The target was a DUF1330 domain-containing protein from Citrobacter sp. C1.

Target sequence: MFKKNLLVVLTACTLIFTSAAPAHSVEVTSHAYVIANYDIKDPTIYQKYKDVAGPLVQKYNGKVTVFNESVKAKEGRPHSLFAIAEFPSIEYAERFYNSPEYTAVKKLRVASTDGWVIITKGN

Starting nanobody, numbered sequentially along the chain: QVQLVESGGGSVQAGGSLRLSCAASGSIFDIVTMGWYRQAPGKQRELVAAIYIGGQTDYADFVKGRFTISRDNAKNTVYLQMNSLKPEDTAVYYCKALVVLDERYGRTANYWGQGTQVTVSS

Computed backbone of the complex, before any changes:
Amino acid sequence: MFKKNLLVVLTACTLIFTSAAPAHSVEVTSHAYVIANYDIKDPTIYQKYKDVAGPLVQKYNGKVTVFNESVKAKEGRPHSLFAIAEFPSIEYAERFYNSPEYTAVKKLRVASTDGWVIITKGN
Amino acid sequence: QVQLVESGGGSVQAGGSLRLSCAASGSIFDIVTMGWYRQAPGKQRELVAAIYIGGQTDYADFVKGRFTISRDNAKNTVYLQMNSLKPEDTAVYYCKALVVLDERYGRTANYWGQGTQVTVSS
Repeated sequence: MFKKNLLVVLTACTLIFTSAAPAHSVEVTSHAYVIANYDIKDPTIYQKYKDVAGPLVQKYNGKVTVFNESVKAKEGRPHSLFAIAEFPSIEYAERFYNSPEYTAVKKLRVASTDGWVIITKGN
Repeated sequence: QVQLVESGGGSVQAGGSLRLSCAASGSIFDIVTMGWYRQAPGKQRELVAAIYIGGQTDYADFVKGRFTISRDNAKNTVYLQMNSLKPEDTAVYYCKALVVLDERYGRTANYWGQGTQVTVSS
């Protein structure tokens, strides 16, 4: 016998802002390279650098893909040693270069060589 | 600038031991290598031992395991423990630091301490 019922009051306008942020394009990351060309001024000090730097590159997810102490110059006047360490991205290369460990050990390279070192993105 | 102060020299009988200290001050974070050199009367200054920023060490052949170089980073001090001393070890011992002045242009300098006398009697 009784009655009725039902008032469904739907007054909750819960604006659930699920902002699905627009899917930002994931940036395609190029490999990056630490590239060195220099002459060795002090082989004893340079050897101390070399003994530490190789393992350190690997620790920071890089690999030495070129290391040659006597490059064949075809044009221009390069220094005699040429080296390339490849990293997954510029961020990996910068993390290696700016690491506490490399910041210390690179002083051995600076003190024992004359030339240059750069970091660059690849294609 | 780096300043180096040696201490721990003196007189000892053959077979004895001494420990030399070299305290560094100034721009110590730019030091790449520290080492001990010695100069006997009438002889040229020669390397005894070196320690590198990476912790590696080198010794002259005449050391033959008798000396040990070490570093205390908290005190910015390098030590030379000298055991089994011989009369031919008699010399003034100098501390040297190789410093990078400018990483961008690769400029370096050597700094020397004043020396400490070591005398080993027969």

All structures and binding outcomes were computed, not measured.

The first candidate, D30E with Y52K, was predicted to bind far worse than the starting template. The binder's Tyr52 in CDR2 had packed against target Lys48 and Leu108, while Asp30 in CDR1 only grazed target Lys107. No reliable pose emerged. Replacing an aromatic ring with a positive charge beside Lys48 was a plausible cause.

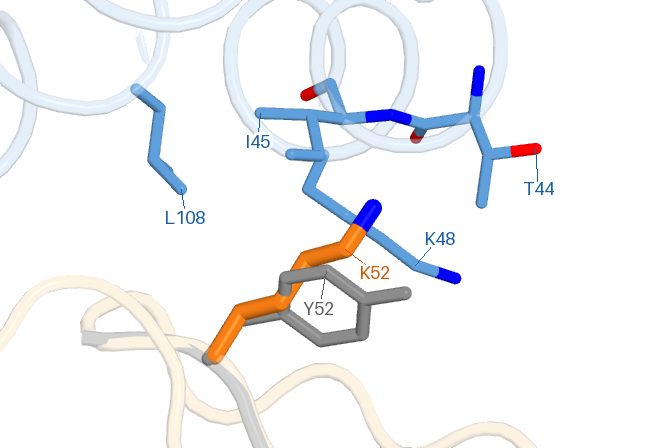
Y52K on the template's pose near target Lys48 and Leu108, with the old side chain gray, the new one orange and target residues blue. Dashes in these pictures mark polar contacts in a single prediction; the text follows the consensus of the predictions, so the two can differ.

As a result of V32D and Y52N, much of the predicted affinity was lost. Val32 in CDR1 had rested on target Lys107, Leu108 and Ala111. The candidate could not be placed with confidence, perhaps because both mutations put polar groups against the greasy Leu108.

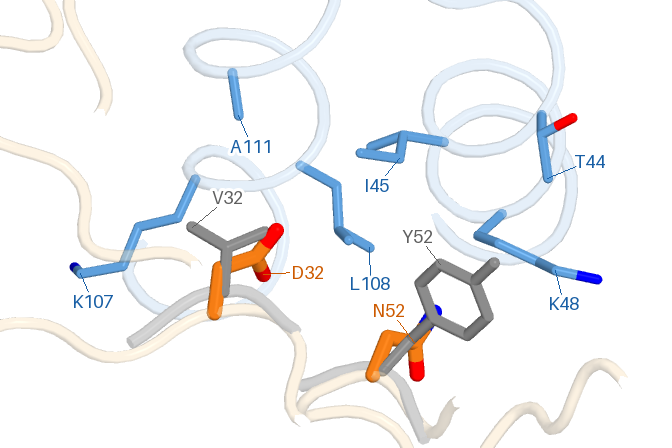
V32D and Y52N on the template's pose, near target Lys48, Lys107, Leu108 and Ala111.

After T57V and T108E, the binder showed a large loss in computed affinity. Thr57 in CDR2 had only brushed target Lys48, whereas Thr108 in CDR3 packed on target Ala111. A carboxylate may have suited that small nonpolar partner poorly, but the pose was too uncertain to tell.

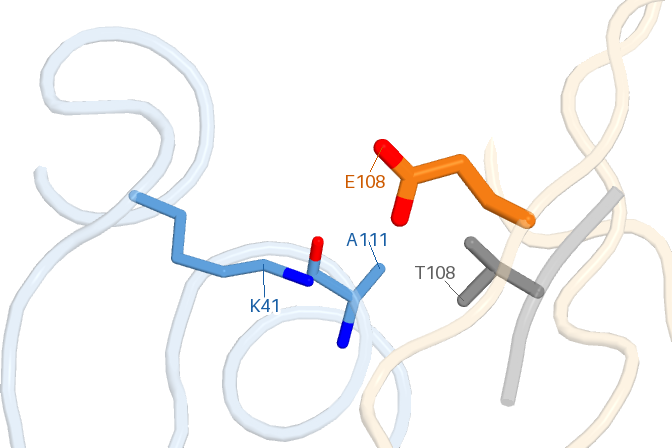
T108E with target Lys41 and Ala111.

The D30E, T33S candidate performed far worse than the template in the prediction, with no dependable pose. Both mutations were conservative, at CDR1 positions that had made only marginal contact with target Lys107 and Ile45, respectively. Those contacts did not explain the loss.

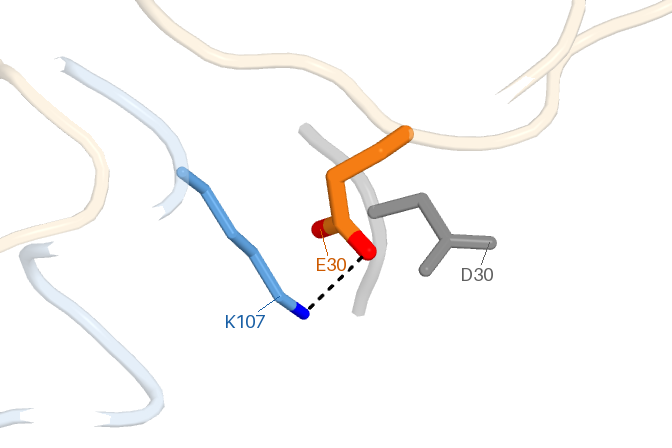
D30E with target Lys107.

Upon T33L and Y52Q, the complex was predicted to form far less readily, and its geometry was uncertain. Leucine added bulk near target Ile45, while glutamine removed the ring that lay against target Lys48 and Leu108. Either could have disrupted the fit.

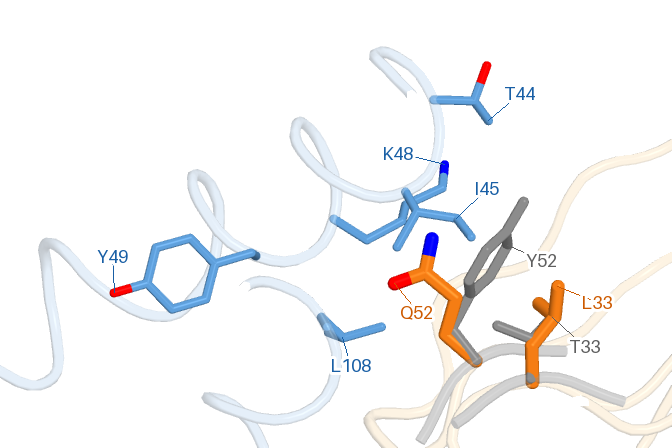
T33L and Y52Q on the template's pose, near target Ile45, Lys48 and Leu108.

Predicted binding of the T57S, L98V candidate was judged far worse. Both mutations trimmed side chains at the fringe of the interface, Thr57 near target Lys48 and Leu98 of CDR3 near target Ile45 and Ala111. Such light contacts gave little clue why no credible pose remained.

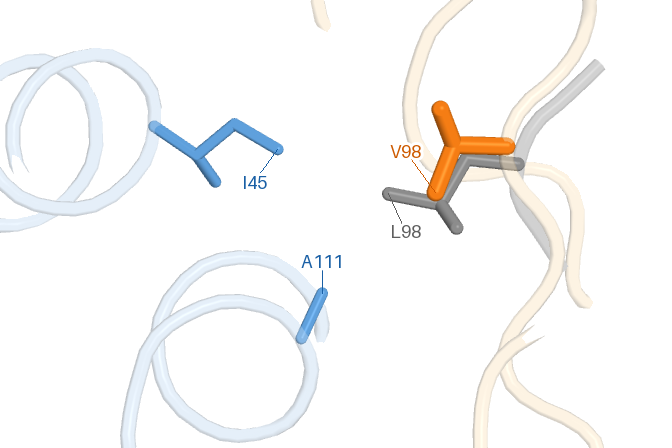
L98V with target Ile45 and Ala111.

With Y52R and I53L, computed affinity fell sharply. Ile53 in CDR2 had packed on target Ala104 and Leu108, and leucine kept its hydrophobic character with different branching. Arginine beside target Lys48 seemed the harsher change, though no trustworthy pose was available to confirm this.

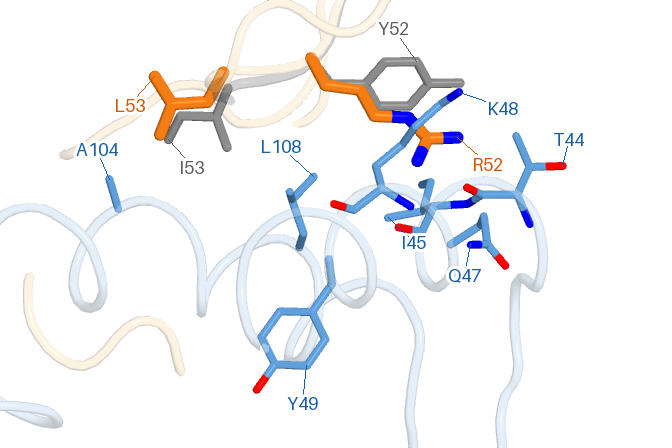
Y52R and I53L on the template's pose, near target Lys48, Ala104 and Leu108.

Y52Q with D58K brought a large predicted loss in affinity and no settled pose. Asp58 in CDR2 had formed a salt bridge with target Lys48. Reversing its charge probably turned attraction into repulsion, while the tyrosine packing on that same lysine was also removed.

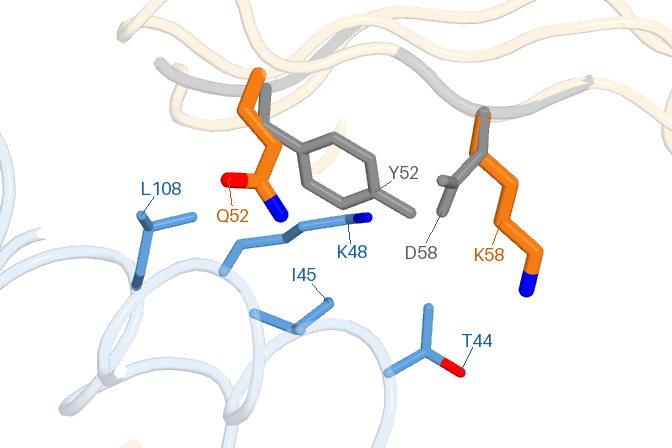
Y52Q and D58K on the template's pose, near target Lys48 and Leu108.

The D58N, G106S candidate fared far worse than the template in the model. Asparagine kept the shape of Asp58 but lacked the charge to pair with target Lys48. Gly106 in CDR3 had only skimmed target Lys41 and Val110. The missing charge was a reasonable suspect, although no convincing pose was found.

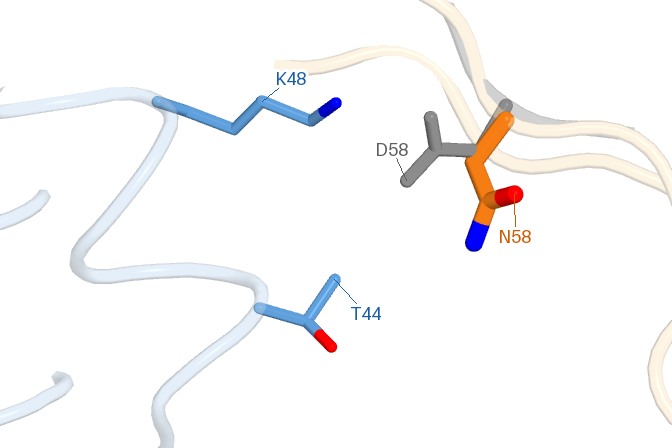
D58N on the template's pose, near target Thr44 and Lys48.

Upon F29D and N110D, the complex was predicted to form more readily, and this candidate became the template. Binder position 29 in CDR1 only grazed target Lys107 before and after, and binder position 110 in CDR3 made no lasting contact. Direct contacts did not explain the gain, but added negative charge may have complemented the lysine-rich site.

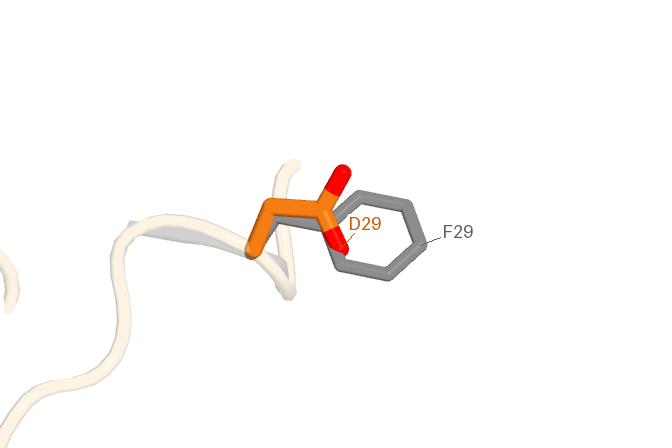
F29D, with no target residue close enough to be drawn.

Against that template, predicted binding of the D29I, Y52R candidate was judged far worse, and its placement was unreliable. It gave up the new acid near target Lys107 and again put arginine beside target Lys48. Arginine had now fared badly with different partner mutations, suggesting that the tyrosine mattered.

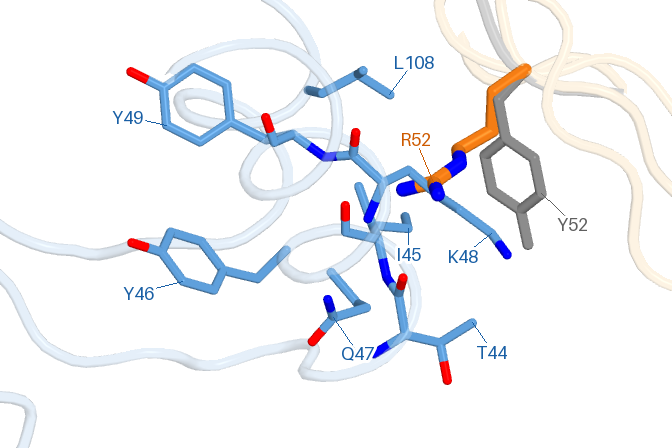
Y52R on the template's pose, near target Ile45, Lys48 and Leu108.

As a result of D29P and T108Q, predicted affinity was lost. The binder's Gln108 kept the packing on target Ala111 and hydrogen-bonded to its backbone, and the binder's Val100 also reached that alanine. Pro29 still only brushed target Lys107. The added contacts did not account for the decline, which may have reflected the lost charge or proline's constraint on CDR1.

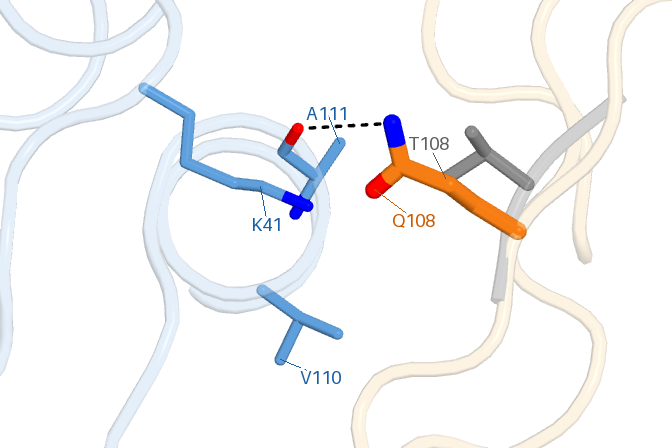
T108Q with target Lys41, Val110 and Ala111.

After I53V and T108Y, the binder showed a large loss in modelled affinity, with no clear pose. Valine shortened the side chain facing target Ala104 and Leu108, while tyrosine put a large ring where threonine had met target Ala111. Crowding there was one possible explanation.

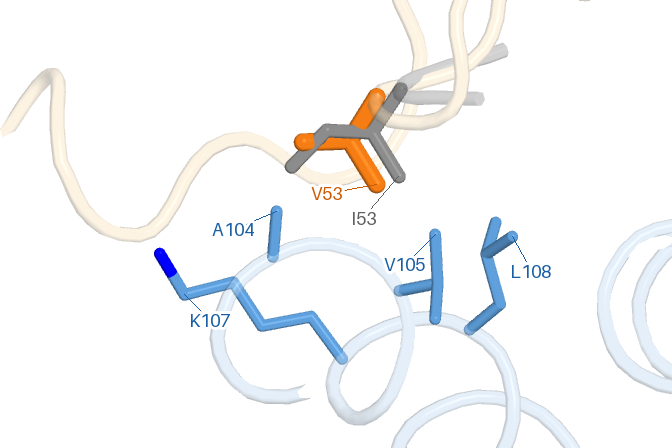
I53V with target Ala104 and Leu108.

The D102V, G106W candidate was predicted to perform far worse than the template. Both CDR3 positions had lain at the edge of contact with target Val110. Losing an acid or forcing tryptophan into a glycine's place could have unsettled the loop, but no reliable structure resulted.

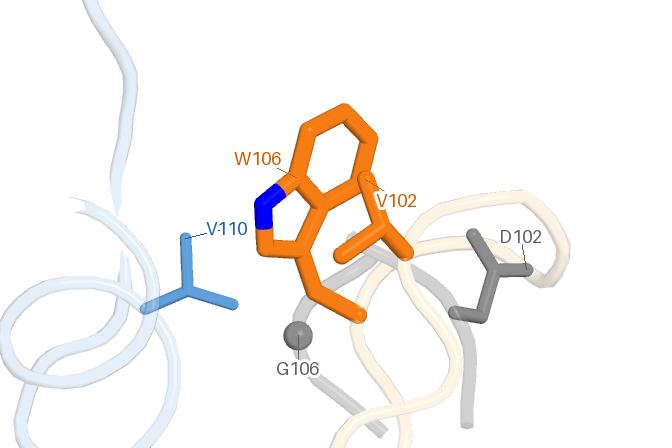
D102V and G106W with target Val110.

Upon L98Y and G106H, the complex was predicted to form about as readily, so the template stayed. Tyr98 packed on target Ile45 and Ala111 and hydrogen-bonded to the Ala111 backbone, which the binder's Val100 now also lay near as it packed on that alanine. His106 packed on target Val110 and hydrogen-bonded to the backbone of Val110 and Thr113. The richer contacts brought no net gain, possibly because burying polar groups carried a cost.

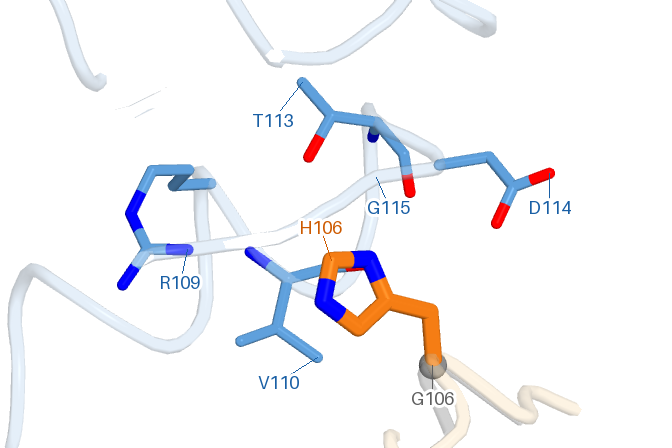
G106H with target Val110 and Thr113.

Predicted binding of the I53V, G106Q candidate was judged better, and it became the template. Val53 kept the packing on target Ala104 and Leu108. Where glycine had offered no side chain, Gln106 packed on target Val110 and hydrogen-bonded to the backbone of Val110, Thr113 and Gly115, and also to the Thr113 side chain. Its flexible amide seemed well matched to this helix end and adjoining loop, though its effect was not isolated. The result also cast suspicion on T108Y for the earlier loss with I53V.

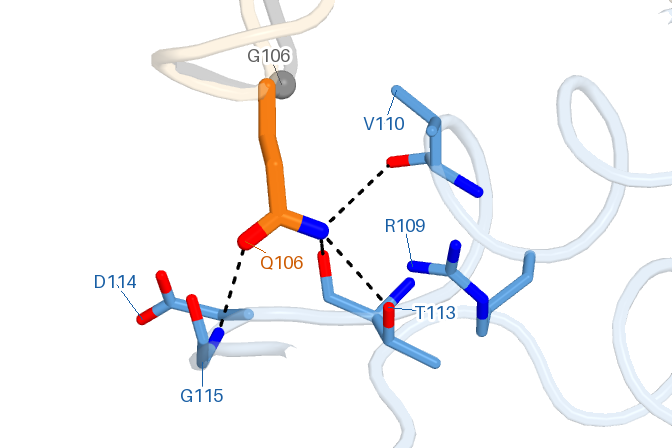
G106Q with target Val110, Thr113 and Gly115.

With D58E and Q106N, computed affinity declined. Glu58 kept the charge but lost the salt bridge, only grazing target Thr44 and Lys48. Asn106 still bonded to the backbone of target Val110 and Thr113, packed on Thr113 and Asp114, and used its own backbone to bond to target Lys41. However, it lost the Gly115 and Thr113 side-chain bonds and the Val110 packing. Side-chain length appeared to matter at one or both positions.

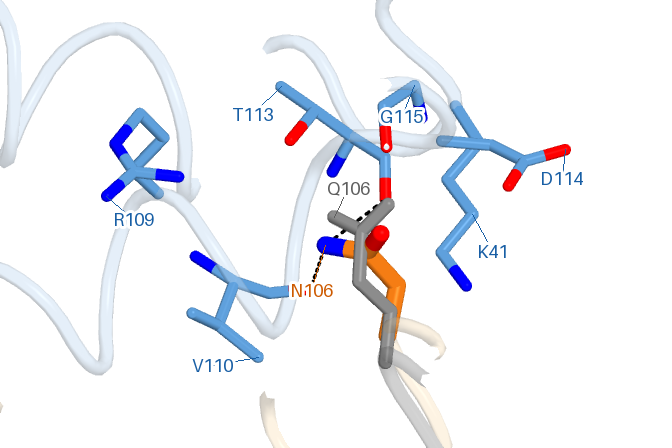
Q106N with target Lys41, Val110, Thr113 and Gly115.

After T33V and V100L, the binder showed a predicted gain in affinity, and both mutations were kept. Exchanging threonine's hydroxyl for a methyl let Val33 pack on target Ile45, which the binder's Tyr52 now reached as well. Leu100 in CDR3 packed on target Lys107 and Val110, as valine had. Fuller hydrophobic packing probably helped, although the mutations were not tested separately.

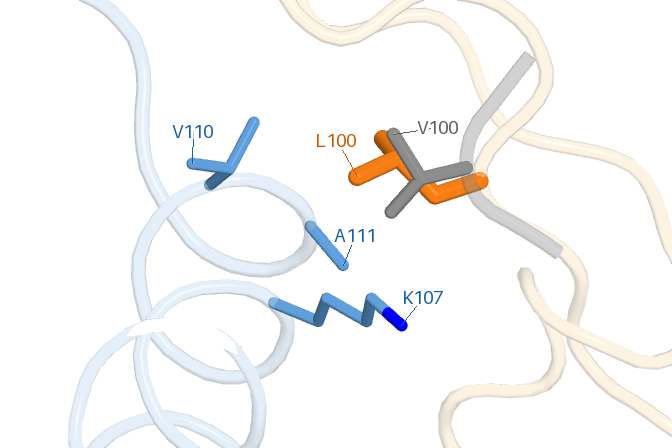
V100L with target Lys107, Val110 and Ala111.

This candidate was the best overall, carrying F29D, T33V, I53V, V100L, G106Q and N110D. It had a confidently modelled interface and was predicted to bind far better than the start.

Final sequence: QVQLVESGGGSVQAGGSLRLSCAASGSIDDIVVMGWYRQAPGKQRELVAAIYVGGQTDYADFVKGRFTISRDNAKNTVYLQMNSLKPEDTAVYYCKALVLLDERYQRTADYWGQGTQVTVSS

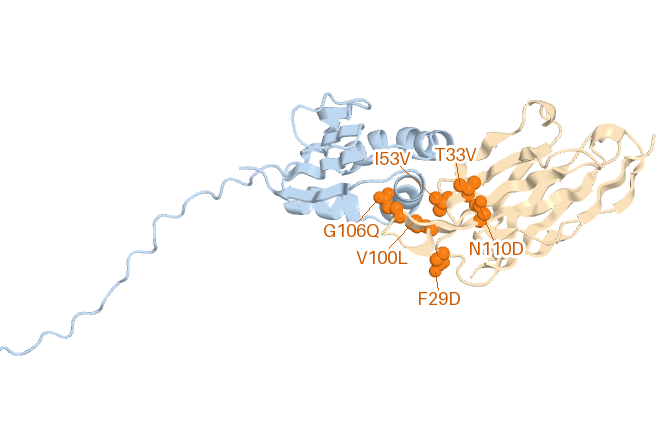
The whole final complex, with the target pale blue, the binder pale orange and side chains that differ from the start as orange spheres.

The predictions favored a binder that covered the target's helical, nonpolar patch of Ile45, Leu108, Val110 and Ala111 with Val32, Val33, Tyr52, Val53, Leu100 and Thr108. Around it, they favored polar partners for the target's lysines: Asp58 paired with Lys48, Gln56 bonded to the Lys48 backbone, Glu103 paired with Lys106, and the Asp29 backbone bonded to Lys107. At binder position 106, they favored glutamine, long enough to reach the backbone of target Val110, Thr113 and Gly115.

They disfavored candidates with polar or basic replacements for the binder's Tyr52, a charge at Val32, changes to Asp58, or larger residues at Thr108. Because mutations always came in pairs, these preferences remained inferences, and extra contacts alone did not ensure better predicted binding.